# Reshaping an antibody against a clostridial colicin immunity protein

A phenylalanine at the end of a short helix, with a tyrosine beside it, marked the site on this target, a colicin immunity protein from Clostridium. The binder was an antibody Fv with a heavy chain (HC) and a light chain (LC). Every structure and binding outcome below was computed, not measured.

Target sequence: MNNKLSREELIDLVNIIMNSGVDSKTGKEYTDSEVIRMVQIFESNITSPDGSDLIFYPDLCGLKIDASAEEIVDAGLNYKAGENN

Starting binder: VH: EVQLVESGGALVQPGRSLRLSCAASGFTFSSYSMHWVRQAPGKGLEWVSGISSKGTSAGYADSVKGRFTISRDNAKNSLYLQVNSLRAEDTALYYCVKKGVTYYDSEGTPVYSVYWGQGTLVTVSS VL: DIVMTQFPLSLPVTPGEPASISCRSSQSPSESRHPILVDWYLQKPGQSPQLLIYLTSVRASGVPDRFSGSGSGTDFTLKISRVEAEDVGVYYCMQRGTPPTFGQGTRLEIK

The predicted pose of the binder on its target:
């Protein structure tokens, strides 16, 4: 895909990043350069200004420290500026 | 233009308290996490504390846990650090930091930037 | 907390020559489920820190291409292909994590 990923593809991507570059579904191991690219792809596919902090520091982004890939992706895709906070 | 202006640093005796402030402008303050980083004279950088964009979550370095409290007022575009039970080792220049987030410029290009204020000096001396 | 250790602490360089600064992490926190990624900062004399490299190897906007970052696992490197006078200052690595932590700094000087 041309960097446009579905919600489910983003969840898979974040799971790989969170598993240190190993796809738990297939056992495939990605290089560190490939994982860095996946972080950039994640950032380009979300609207949240928190960016990759959703992965690396989720509790600072209003998520739990053990947030799931689903929660991370949904926070990234469903960002709403100006929401009552 | 993003601006971060710290204030509230002073010369104080050990055991005293201060409230540090950071006035933010040039961005949507309520959308970003904010951080305090300090630098003791002639020494390196130390992350001190961070707070979520909504102010609902906060983190602290072990060296300041239980003594420092980070807070924010999104209506006033202001970040705060309450620094209690100050010790000599808390002597430092305290920076307000808008940590990196990806945003898109006018041409749609993603940009990652980190902004630092000029700092406010806390000196703890007996 | 993850400890970031930099080498060397002081780095005198002749202008036009390459420079290399290393940074090593102690380990990820037990609850961390991601690789160690580092950002590199330069603090020029009398200034606040400025970002050079993020995500280990991605150059920040406006940073000259003579700066590059690399690394994996626990070992990370910042390289300057040809040092210029404006590169003088203290370089810090910082790991992304909970909480973020900085190396102790590397002072780059023109000799």
């Amino acid at each position: 895909m041309n960097n446009k990923l579905s919600r489910e593809e983003l969840i898979d991507l974040v799971n790989i990043i969170m598993n240190s570059g190993v796809d738990s579904k297939t056992g495939k191991e990605y290089t560190d350069s490939e994982v860095i690219r996946m972080v950039q792809i994640f950032e380009s596919n979300i609207t949240s200004p928190d960016g990759s902090d959703l992965i690396f520091y989720p509790d600072l982004c209003g998520l739990k420290i053990d947030a799931s890939a689903e929660e991370i992706v949904d926070a990234g895709l469903n960002y709403k500026a100006g929401e009552n906070n | 233009e993003v601006q971060l202006v710290e204030s509230g640093g002073a010369l104080v005796q050990p055991g005293r308290s201060l409230r540090l402030s950071c006035a933010a402008s040039g961005f949507t303050f309520s959308s970003y996490s904010m951080h305090w980083v300090r630098q003791a004279p002639g020494k390196g950088l130390e992350w001190v504390s961070g707070i979520s964009s909504k102010g609902t979550s906060a983190g602290y370095a072990d060296s300041v846990k239980g003594r420092f409290t980070i807070s924010r007022d999104n209506a006033k575009n202001s970040l705060y650090l309450q620094v209690n039970s100050l010790r000599a080792e808390d002597t430092a220049l305290y920076y307000c930091v808008k940590k990196g987030v990806t945003y898109y410029d006018s041409e749609g290009t993603p940009v990652y930037s980190v902004y630092w204020g000029q700092g406010t000096l806390v000196t703890v001396s007996s | 907390d993850i400890v970031m250790t930099q080498f060397p602490l002081s780095l005198p360089v002749t202008p036009g020559e390459p420079a290399s600064i290393s940074c090593r992490s102690s380990q990820s926190p037990s609850e961390s489920r991601h690789p160690i990624l580092v950002d590199w900062y330069l603090q020029k004399p009398g200034q606040s820190p400025q970002l050079l490299i993020y995500l280990t190897s991605v150059r920040a906007s406006g940073v000259p291409d003579r700066f590059s970052g690399s690394g994996s696992g626990t070992d990370f490197t910042l390289k300057i292909s040809r040092v210029e006078a404006e590169d003088v200052g203290v370089y810090y690595c910082m790991q992304r994590g909970t909480p973020p932590t900085f190396g102790q700094g590397t002072r780059l000087e023109i000799k």

Numbering runs sequentially along each chain, without an antibody scheme. Binder residues carry HC or LC, and all others are the target's. Each round was built on the best design so far, the current lead.

## Round 1: LC S57E

LC S57E, placed in the starting design, shifted predicted binding favorably. The CDR-L2 serine had only grazed I36, whereas glutamate packed against S33 and I36 and hydrogen-bonded to S33. Its extra length probably let it reach this target helix, and it was carried forward.

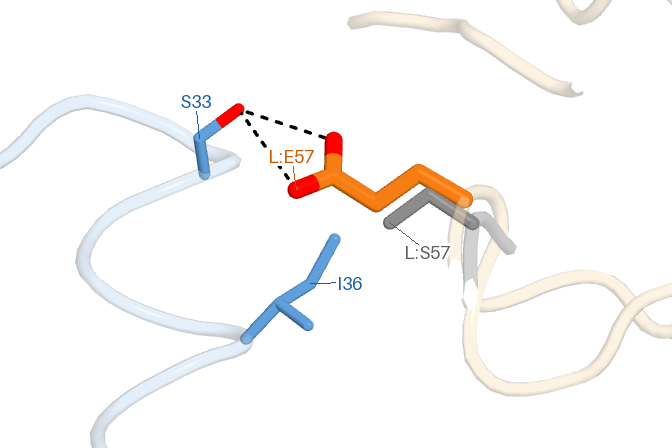
LC S57E beside target S33 and I36, with the old side chain gray, the new one orange and target residues blue. In every panel, a dashed line is a polar contact in that particular model; the text follows the consensus of the predictions, so the two can differ.

## Round 2: HC S31D + LC V58I + LC G97S

HC S31D + LC V58I + LC G97S was predicted to benefit binding relative to the current lead. In CDR-H1, aspartate turned a glancing contact into packing on P49 and Y79, with hydrogen bonds to Y79 and the G82 backbone. HC K54 also gained a bond to Y79.

LC I58, one carbon larger than valine, settled against I36 and Q40, while LC S97 remained peripheral. All three replacements were kept, with their individual shares unknown.

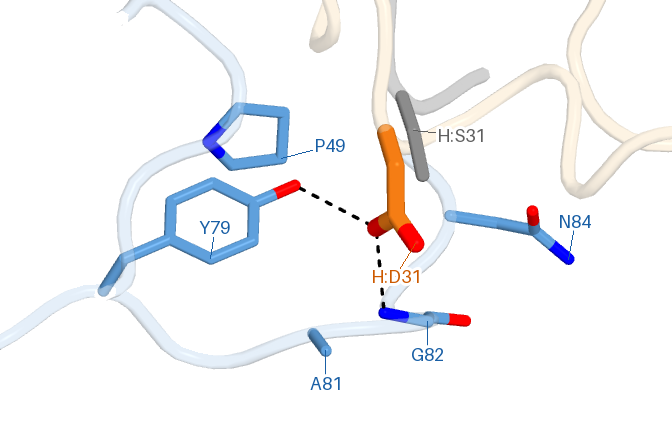
HC S31D with target P49, Y79, A81 and G82.

## Round 3: LC I58Y

With LC I58Y, predicted affinity fell far below that of the current lead. Tyrosine kept the packing on I36 and Q40 and even added a hydrogen bond to Q40. Nearby, however, LC L55 lost its packing on I36 and LC E57 its packing on S33. The ring may have been too bulky for CDR-L2 to sit well, a cost that new contacts did not repay.

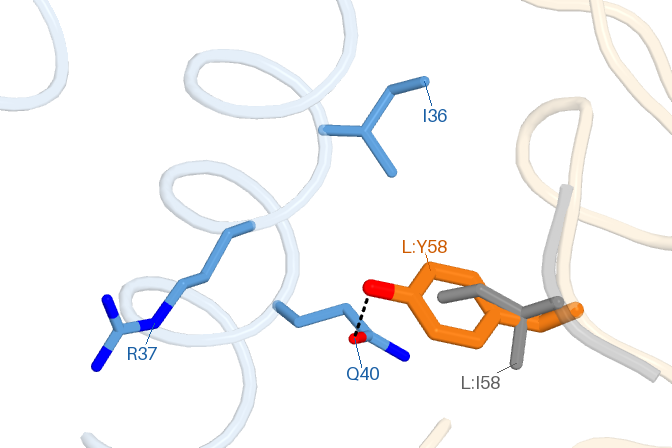
LC I58Y against target I36, R37 and Q40.

## Round 4: HC S30R + HC S57D + LC R33I

HC S30R + HC S57D + LC R33I brought a large decrease in predicted binding. HC S57, in CDR-H2, had bonded to the D59 backbone and packed on L60. Aspartate did neither, perhaps repelled by the acidic D59.

In CDR-L1, isoleucine gave up the arginine's packing on D66 and its bonds to the I65 and A67 backbones. HC R30 made little contact, and HC K54 lost its bond to Y79. No single loss could be blamed.

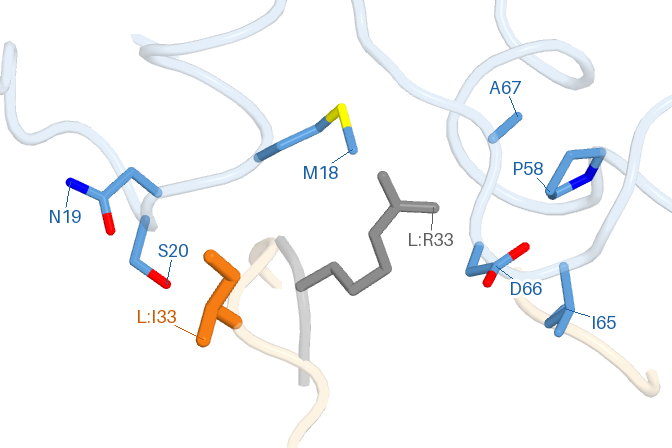
LC R33I with target M18, N19, S20, I65, D66 and A67.

## Round 5: LC S32T

Carrying LC S32T, the binder was essentially unchanged in predicted binding, and the current lead stood. Serine had brushed S20, and threonine made no lasting contact. LC P35 gained packing on F56, while LC R33 let go of I65, D66 and A67. Those arginine contacts therefore looked dispensable, and a doubtful explanation for round 4.

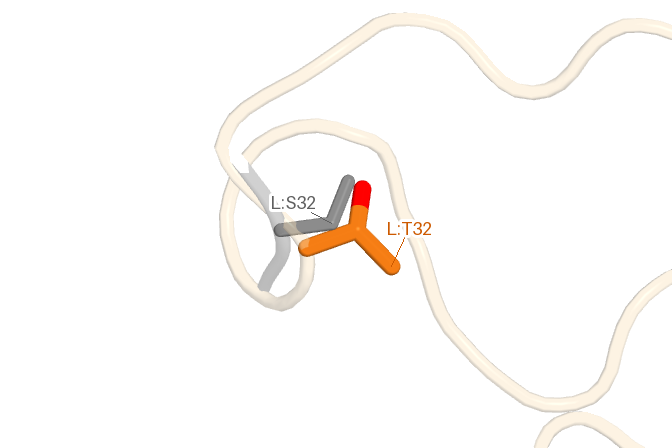
LC S32T, with no target residue near enough to draw.

## Round 6: HC D31W + HC H35Y + HC S53Y

HC D31W + HC H35Y + HC S53Y was computed to destabilize binding. Tryptophan lost the aspartate's bonds to Y79 and G82 and only skimmed P49. HC Y53 added packing on P49, D50 and Y79, while HC Y35 made only faint contacts.

HC Y32 also came off P49, and HC K54 and HC S57 lost hydrogen bonds. The added aromatic surface apparently could not make up for the disrupted polar network.

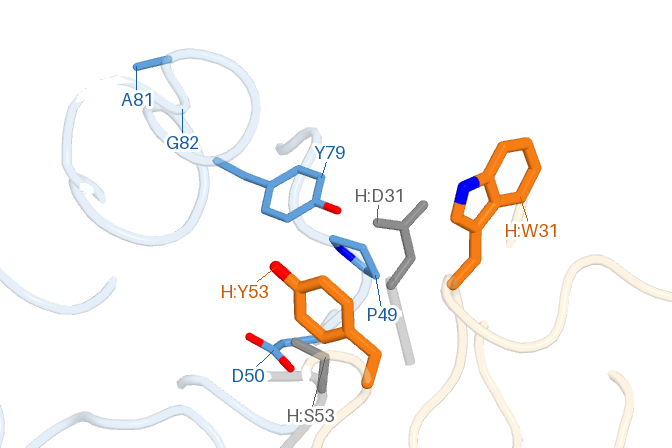
HC D31W and HC S53Y near target P49, D50, Y79 and G82.

## Round 7: HC D31M + HC K54Y + LC E57Q

Placing HC D31M + HC K54Y + LC E57Q in the current lead shifted predicted binding sharply for the worse. Methionine kept packing on P49 but lost the bonds to Y79 and G82. HC Y54 gave up the lysine's bonds to Y79 and the E83 backbone. LC Q57 reproduced the glutamate's contacts, so suspicion fell mainly on the heavy chain's loosened hold around Y79.

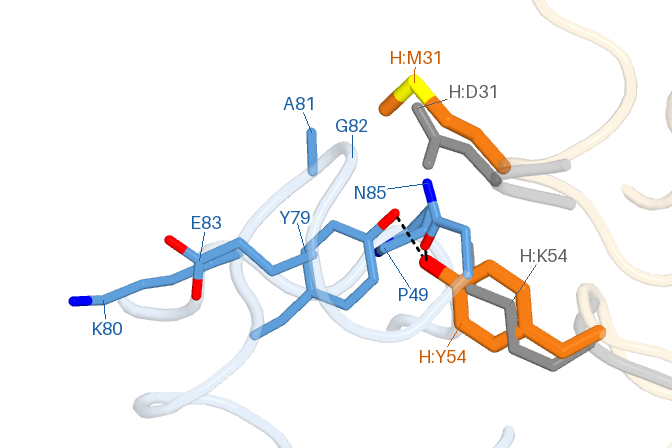
HC K54Y and HC D31M near target P49, Y79, G82 and E83.

## Round 8: HC D31G + HC S33P + LC R33N

HC D31G + HC S33P + LC R33N was predicted to be highly detrimental to binding. Glycine had no side chain to offer Y79 or G82, and the bond from HC K54 to Y79 vanished too. HC P33 made little contact, like the serine before it, though proline could have strained CDR-H1. LC N33 lost the arginine's contacts with I65, D66 and A67. The cost could not be divided among the three.

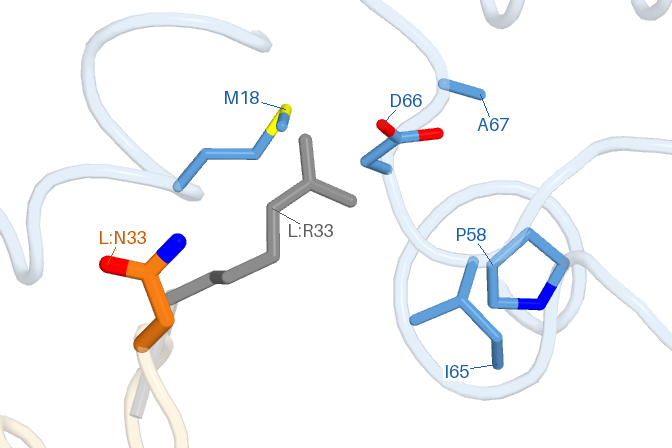
LC R33N with target M18, I65, D66 and A67.

## Round 9: LC T98Y

Under LC T98Y, predicted affinity diminished against the current lead. The CDR-L3 threonine had packed on both Y57 and I65, while tyrosine kept only Y57. A larger side chain thus bought no additional contact, suggesting that a ring fitted poorly here.

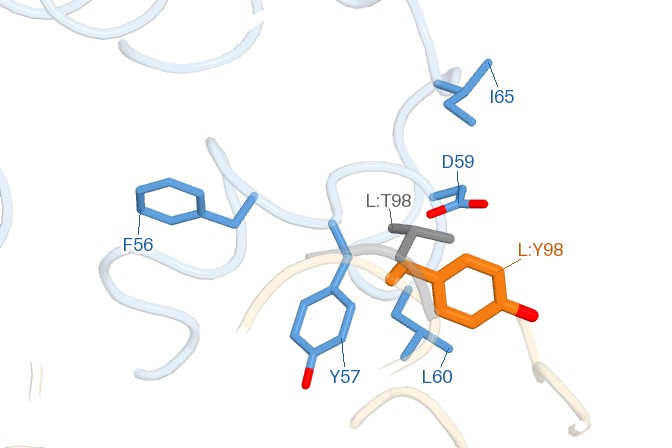
LC T98Y among target F56, Y57, L60 and I65.

## Round 10: HC V101L + LC L37F + LC T98S

HC V101L + LC L37F + LC T98S produced an increase in predicted binding, and all three were carried forward. In CDR-H3, valine had packed only on P49. Leucine also reached E43 and G51, and its backbone bonded to that of P49. Nearby, HC Y103 gained a bond to the I46 backbone and HC P110 packed on S44, although HC T102 lost its bond to E43.

LC F37, in CDR-L1, added V35 to the leucine's hydrophobic contacts with I36 and F56. LC S98 kept Y57 but lost I65, hinting that bulk, more than the loss of I65, had mattered in round 9.

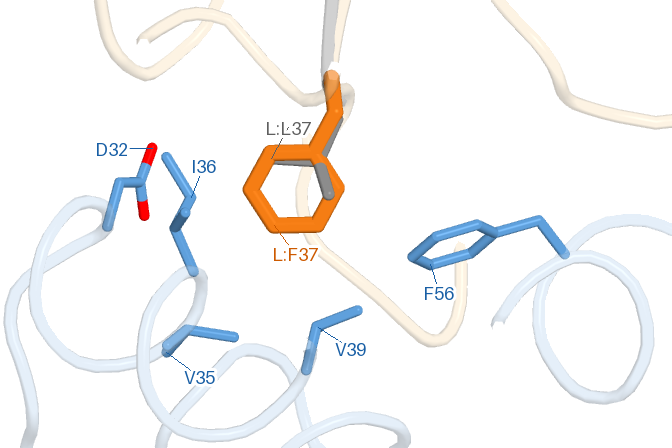
LC L37F against target V35, I36, V39 and F56.

## Round 11: HC G50L

With HC G50L, the binder was impaired in predicted binding. The CDR-H2 glycine had hardly met L60, whereas leucine packed on Y57 and L60. Yet HC S57 lost a bond to the G62 backbone, gained in round 10, and LC L55 came off F56. Filling this space may have nudged the target away from other partners.

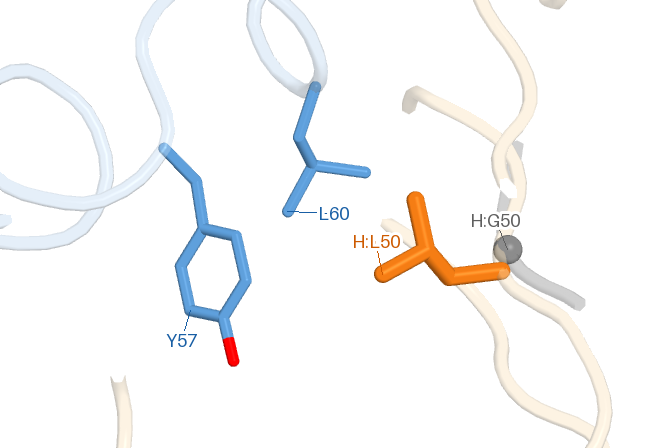
HC G50L beside target Y57 and L60.

## Round 12: HC S106I + HC T109N + LC I58L

HC S106I + HC T109N + LC I58L was computed to be neutral for binding and was not kept. In CDR-H3, HC position 106 stayed clear of the target, and HC position 109 still only brushed S44. LC L58 packed on I36 and Q40 as isoleucine had, suggesting that either medium aliphatic side chain suited that surface.

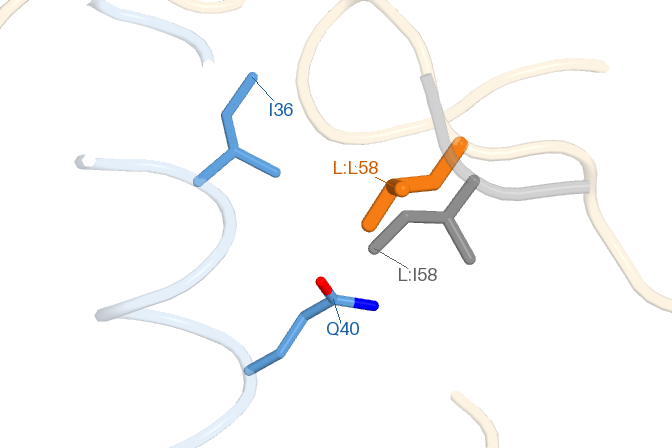
LC I58L against target I36 and Q40.

## Round 13: HC S52G + HC L101I + LC S98N

Introducing HC S52G + HC L101I + LC S98N moved predicted binding unfavorably. HC I101 kept P49 but lost E43, G51 and the backbone bond, and HC Y103 lost its bond to I46. Isoleucine branches closer to the backbone than leucine does, which may have spoiled the fit. LC N98 added hydrogen bonds to F56 and D59 without rescuing the design, and HC position 52 remained marginal.

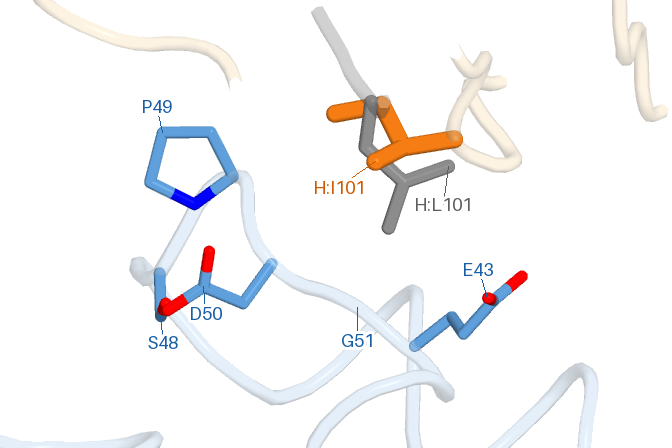
HC L101I with target E43, P49 and G51.

## Round 14: HC T28Y + LC R33K + LC F37L

HC T28Y + LC R33K + LC F37L was expected to be neutral for binding, so the current lead stayed. HC Y28 gained packing on G82 and N85. LC R33 had by now come to bond with N19 and S20 through its backbone, which lysine did equally well. LC L37 lost V35 but held I36 and F56. Either the phenylalanine mattered little or the other replacements offset its removal.

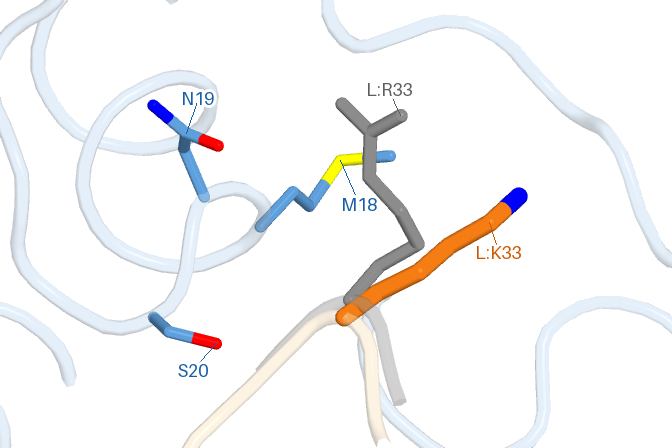
LC R33K beside target M18, N19 and S20.

## Round 15: HC Y103E

After HC Y103E, predicted affinity held at about the level of the current lead, which was retained. The CDR-H3 tyrosine had bonded to the backbones of E43, I46 and S48 and packed on I46, T47 and S48. Glutamate kept no stable contact, and the only gain was HC W47 packing on L60. The contacts did not explain why so large a loss cost so little.

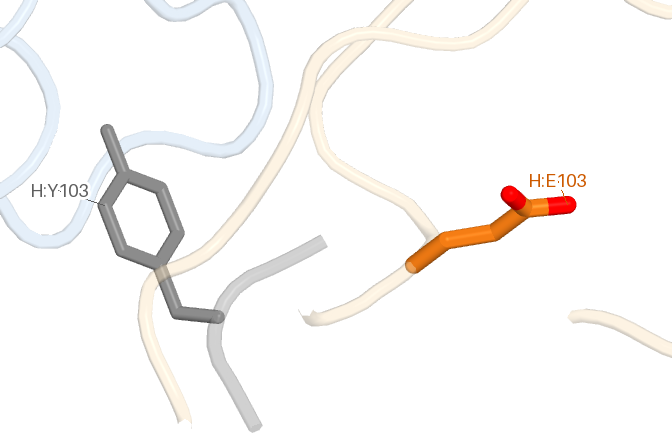
HC Y103E, with the old binder laid onto the new pose and no target residue near enough to draw.

## Round 16: HC D31Y + HC S57I + LC H34W

HC D31Y + HC S57I + LC H34W gave a steep decrease in predicted binding. HC Y31 packed on P49, Y79 and A81 but lacked the aspartate's bonds to Y79 and G82. HC I57 likewise traded bonds to the D59 and G62 backbones for packing. LC W34 lay on F56 as histidine had. Exchanging hydrogen bonds for bulk at both heavy-chain positions was the likeliest cause.

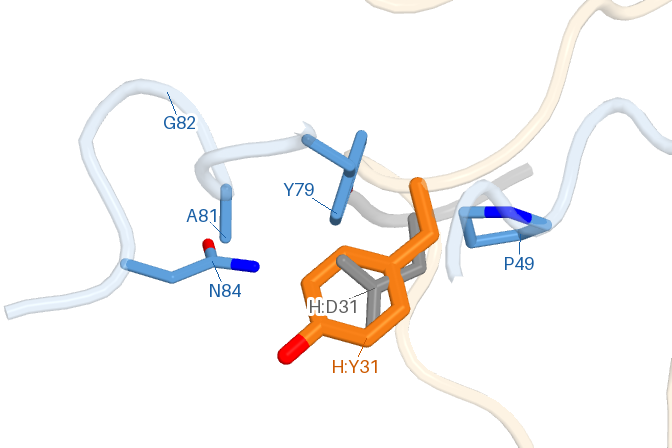
HC D31Y with target P49, Y79, A81 and G82.

## Round 17: HC L101V + HC Y103E + LC S30L

Bearing HC L101V + HC Y103E + LC S30L, the binder was weaker in predicted binding than the current lead. Valine fell back to packing on P49 alone, and HC P110 left S44, though HC T102 regained its bond to E43. HC E103 again made no steady contact but had been neutral by itself, and LC position 30 stayed off the target. Losing the leucine at HC position 101 was therefore the most plausible cause.

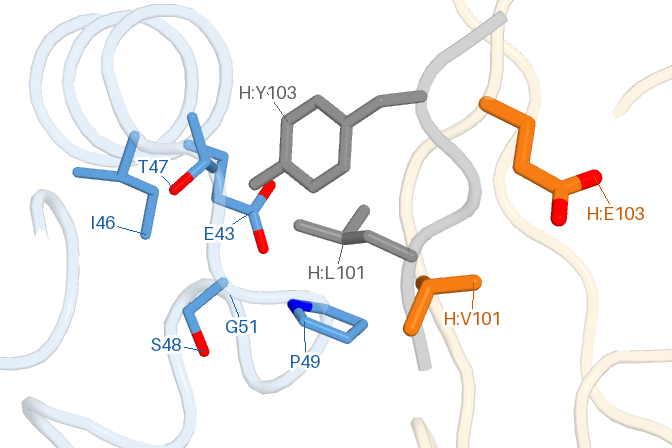
HC L101V and HC Y103E near target E43, I46, S48, P49 and G51.

## The final design and what the target wants

The best design came from round 10 and was predicted to bind far better than the start, with a confidently modelled interface. It carried HC S31D + HC V101L + LC L37F + LC S57E + LC V58I + LC G97S + LC T98S.

Final binder: VH: EVQLVESGGALVQPGRSLRLSCAASGFTFSDYSMHWVRQAPGKGLEWVSGISSKGTSAGYADSVKGRFTISRDNAKNSLYLQVNSLRAEDTALYYCVKKGLTYYDSEGTPVYSVYWGQGTLVTVSS VL: DIVMTQFPLSLPVTPGEPASISCRSSQSPSESRHPIFVDWYLQKPGQSPQLLIYLTEIRASGVPDRFSGSGSGTDFTLKISRVEAEDVGVYYCMQRSSPPTFGQGTRLEIK

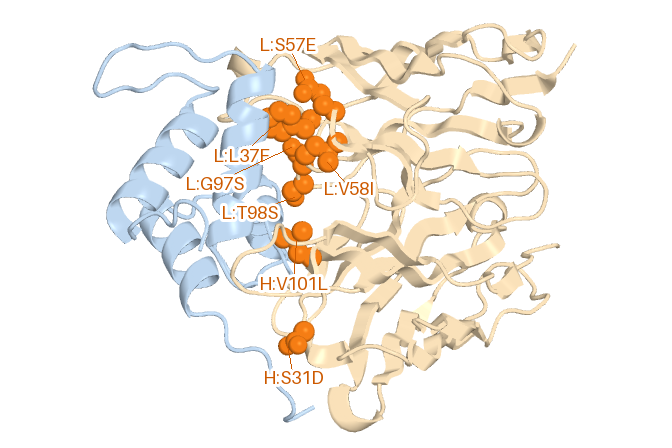
The whole final complex, with the target pale blue, the binder pale orange and side chains that differ from the start as orange spheres.

On the heavy chain, the predictions favored short hydrogen-bonding side chains: aspartate at HC 31 for Y79 and G82, and serine at HC 57 for the D59 and G62 backbones. They also favored leucine over valine or isoleucine at HC 101, against E43, P49 and G51. Every design that replaced one of these fared worse, though always alongside other replacements.

On the light chain, they favored a long polar residue at LC 57 for S33 and I36, a medium aliphatic one at LC 58 for I36 and Q40, and phenylalanine or leucine at LC 37 for I36 and F56. A small residue at LC 98 suited Y57, which also rested against HC W47 and LC P100.

The predictions disfavored tyrosine at LC 58 or LC 98, leucine at HC 50, and designs that gave up the hydrogen bonds around Y79. Added bulk that unseated neighboring contacts was repeatedly costly, even when it made new contacts of its own.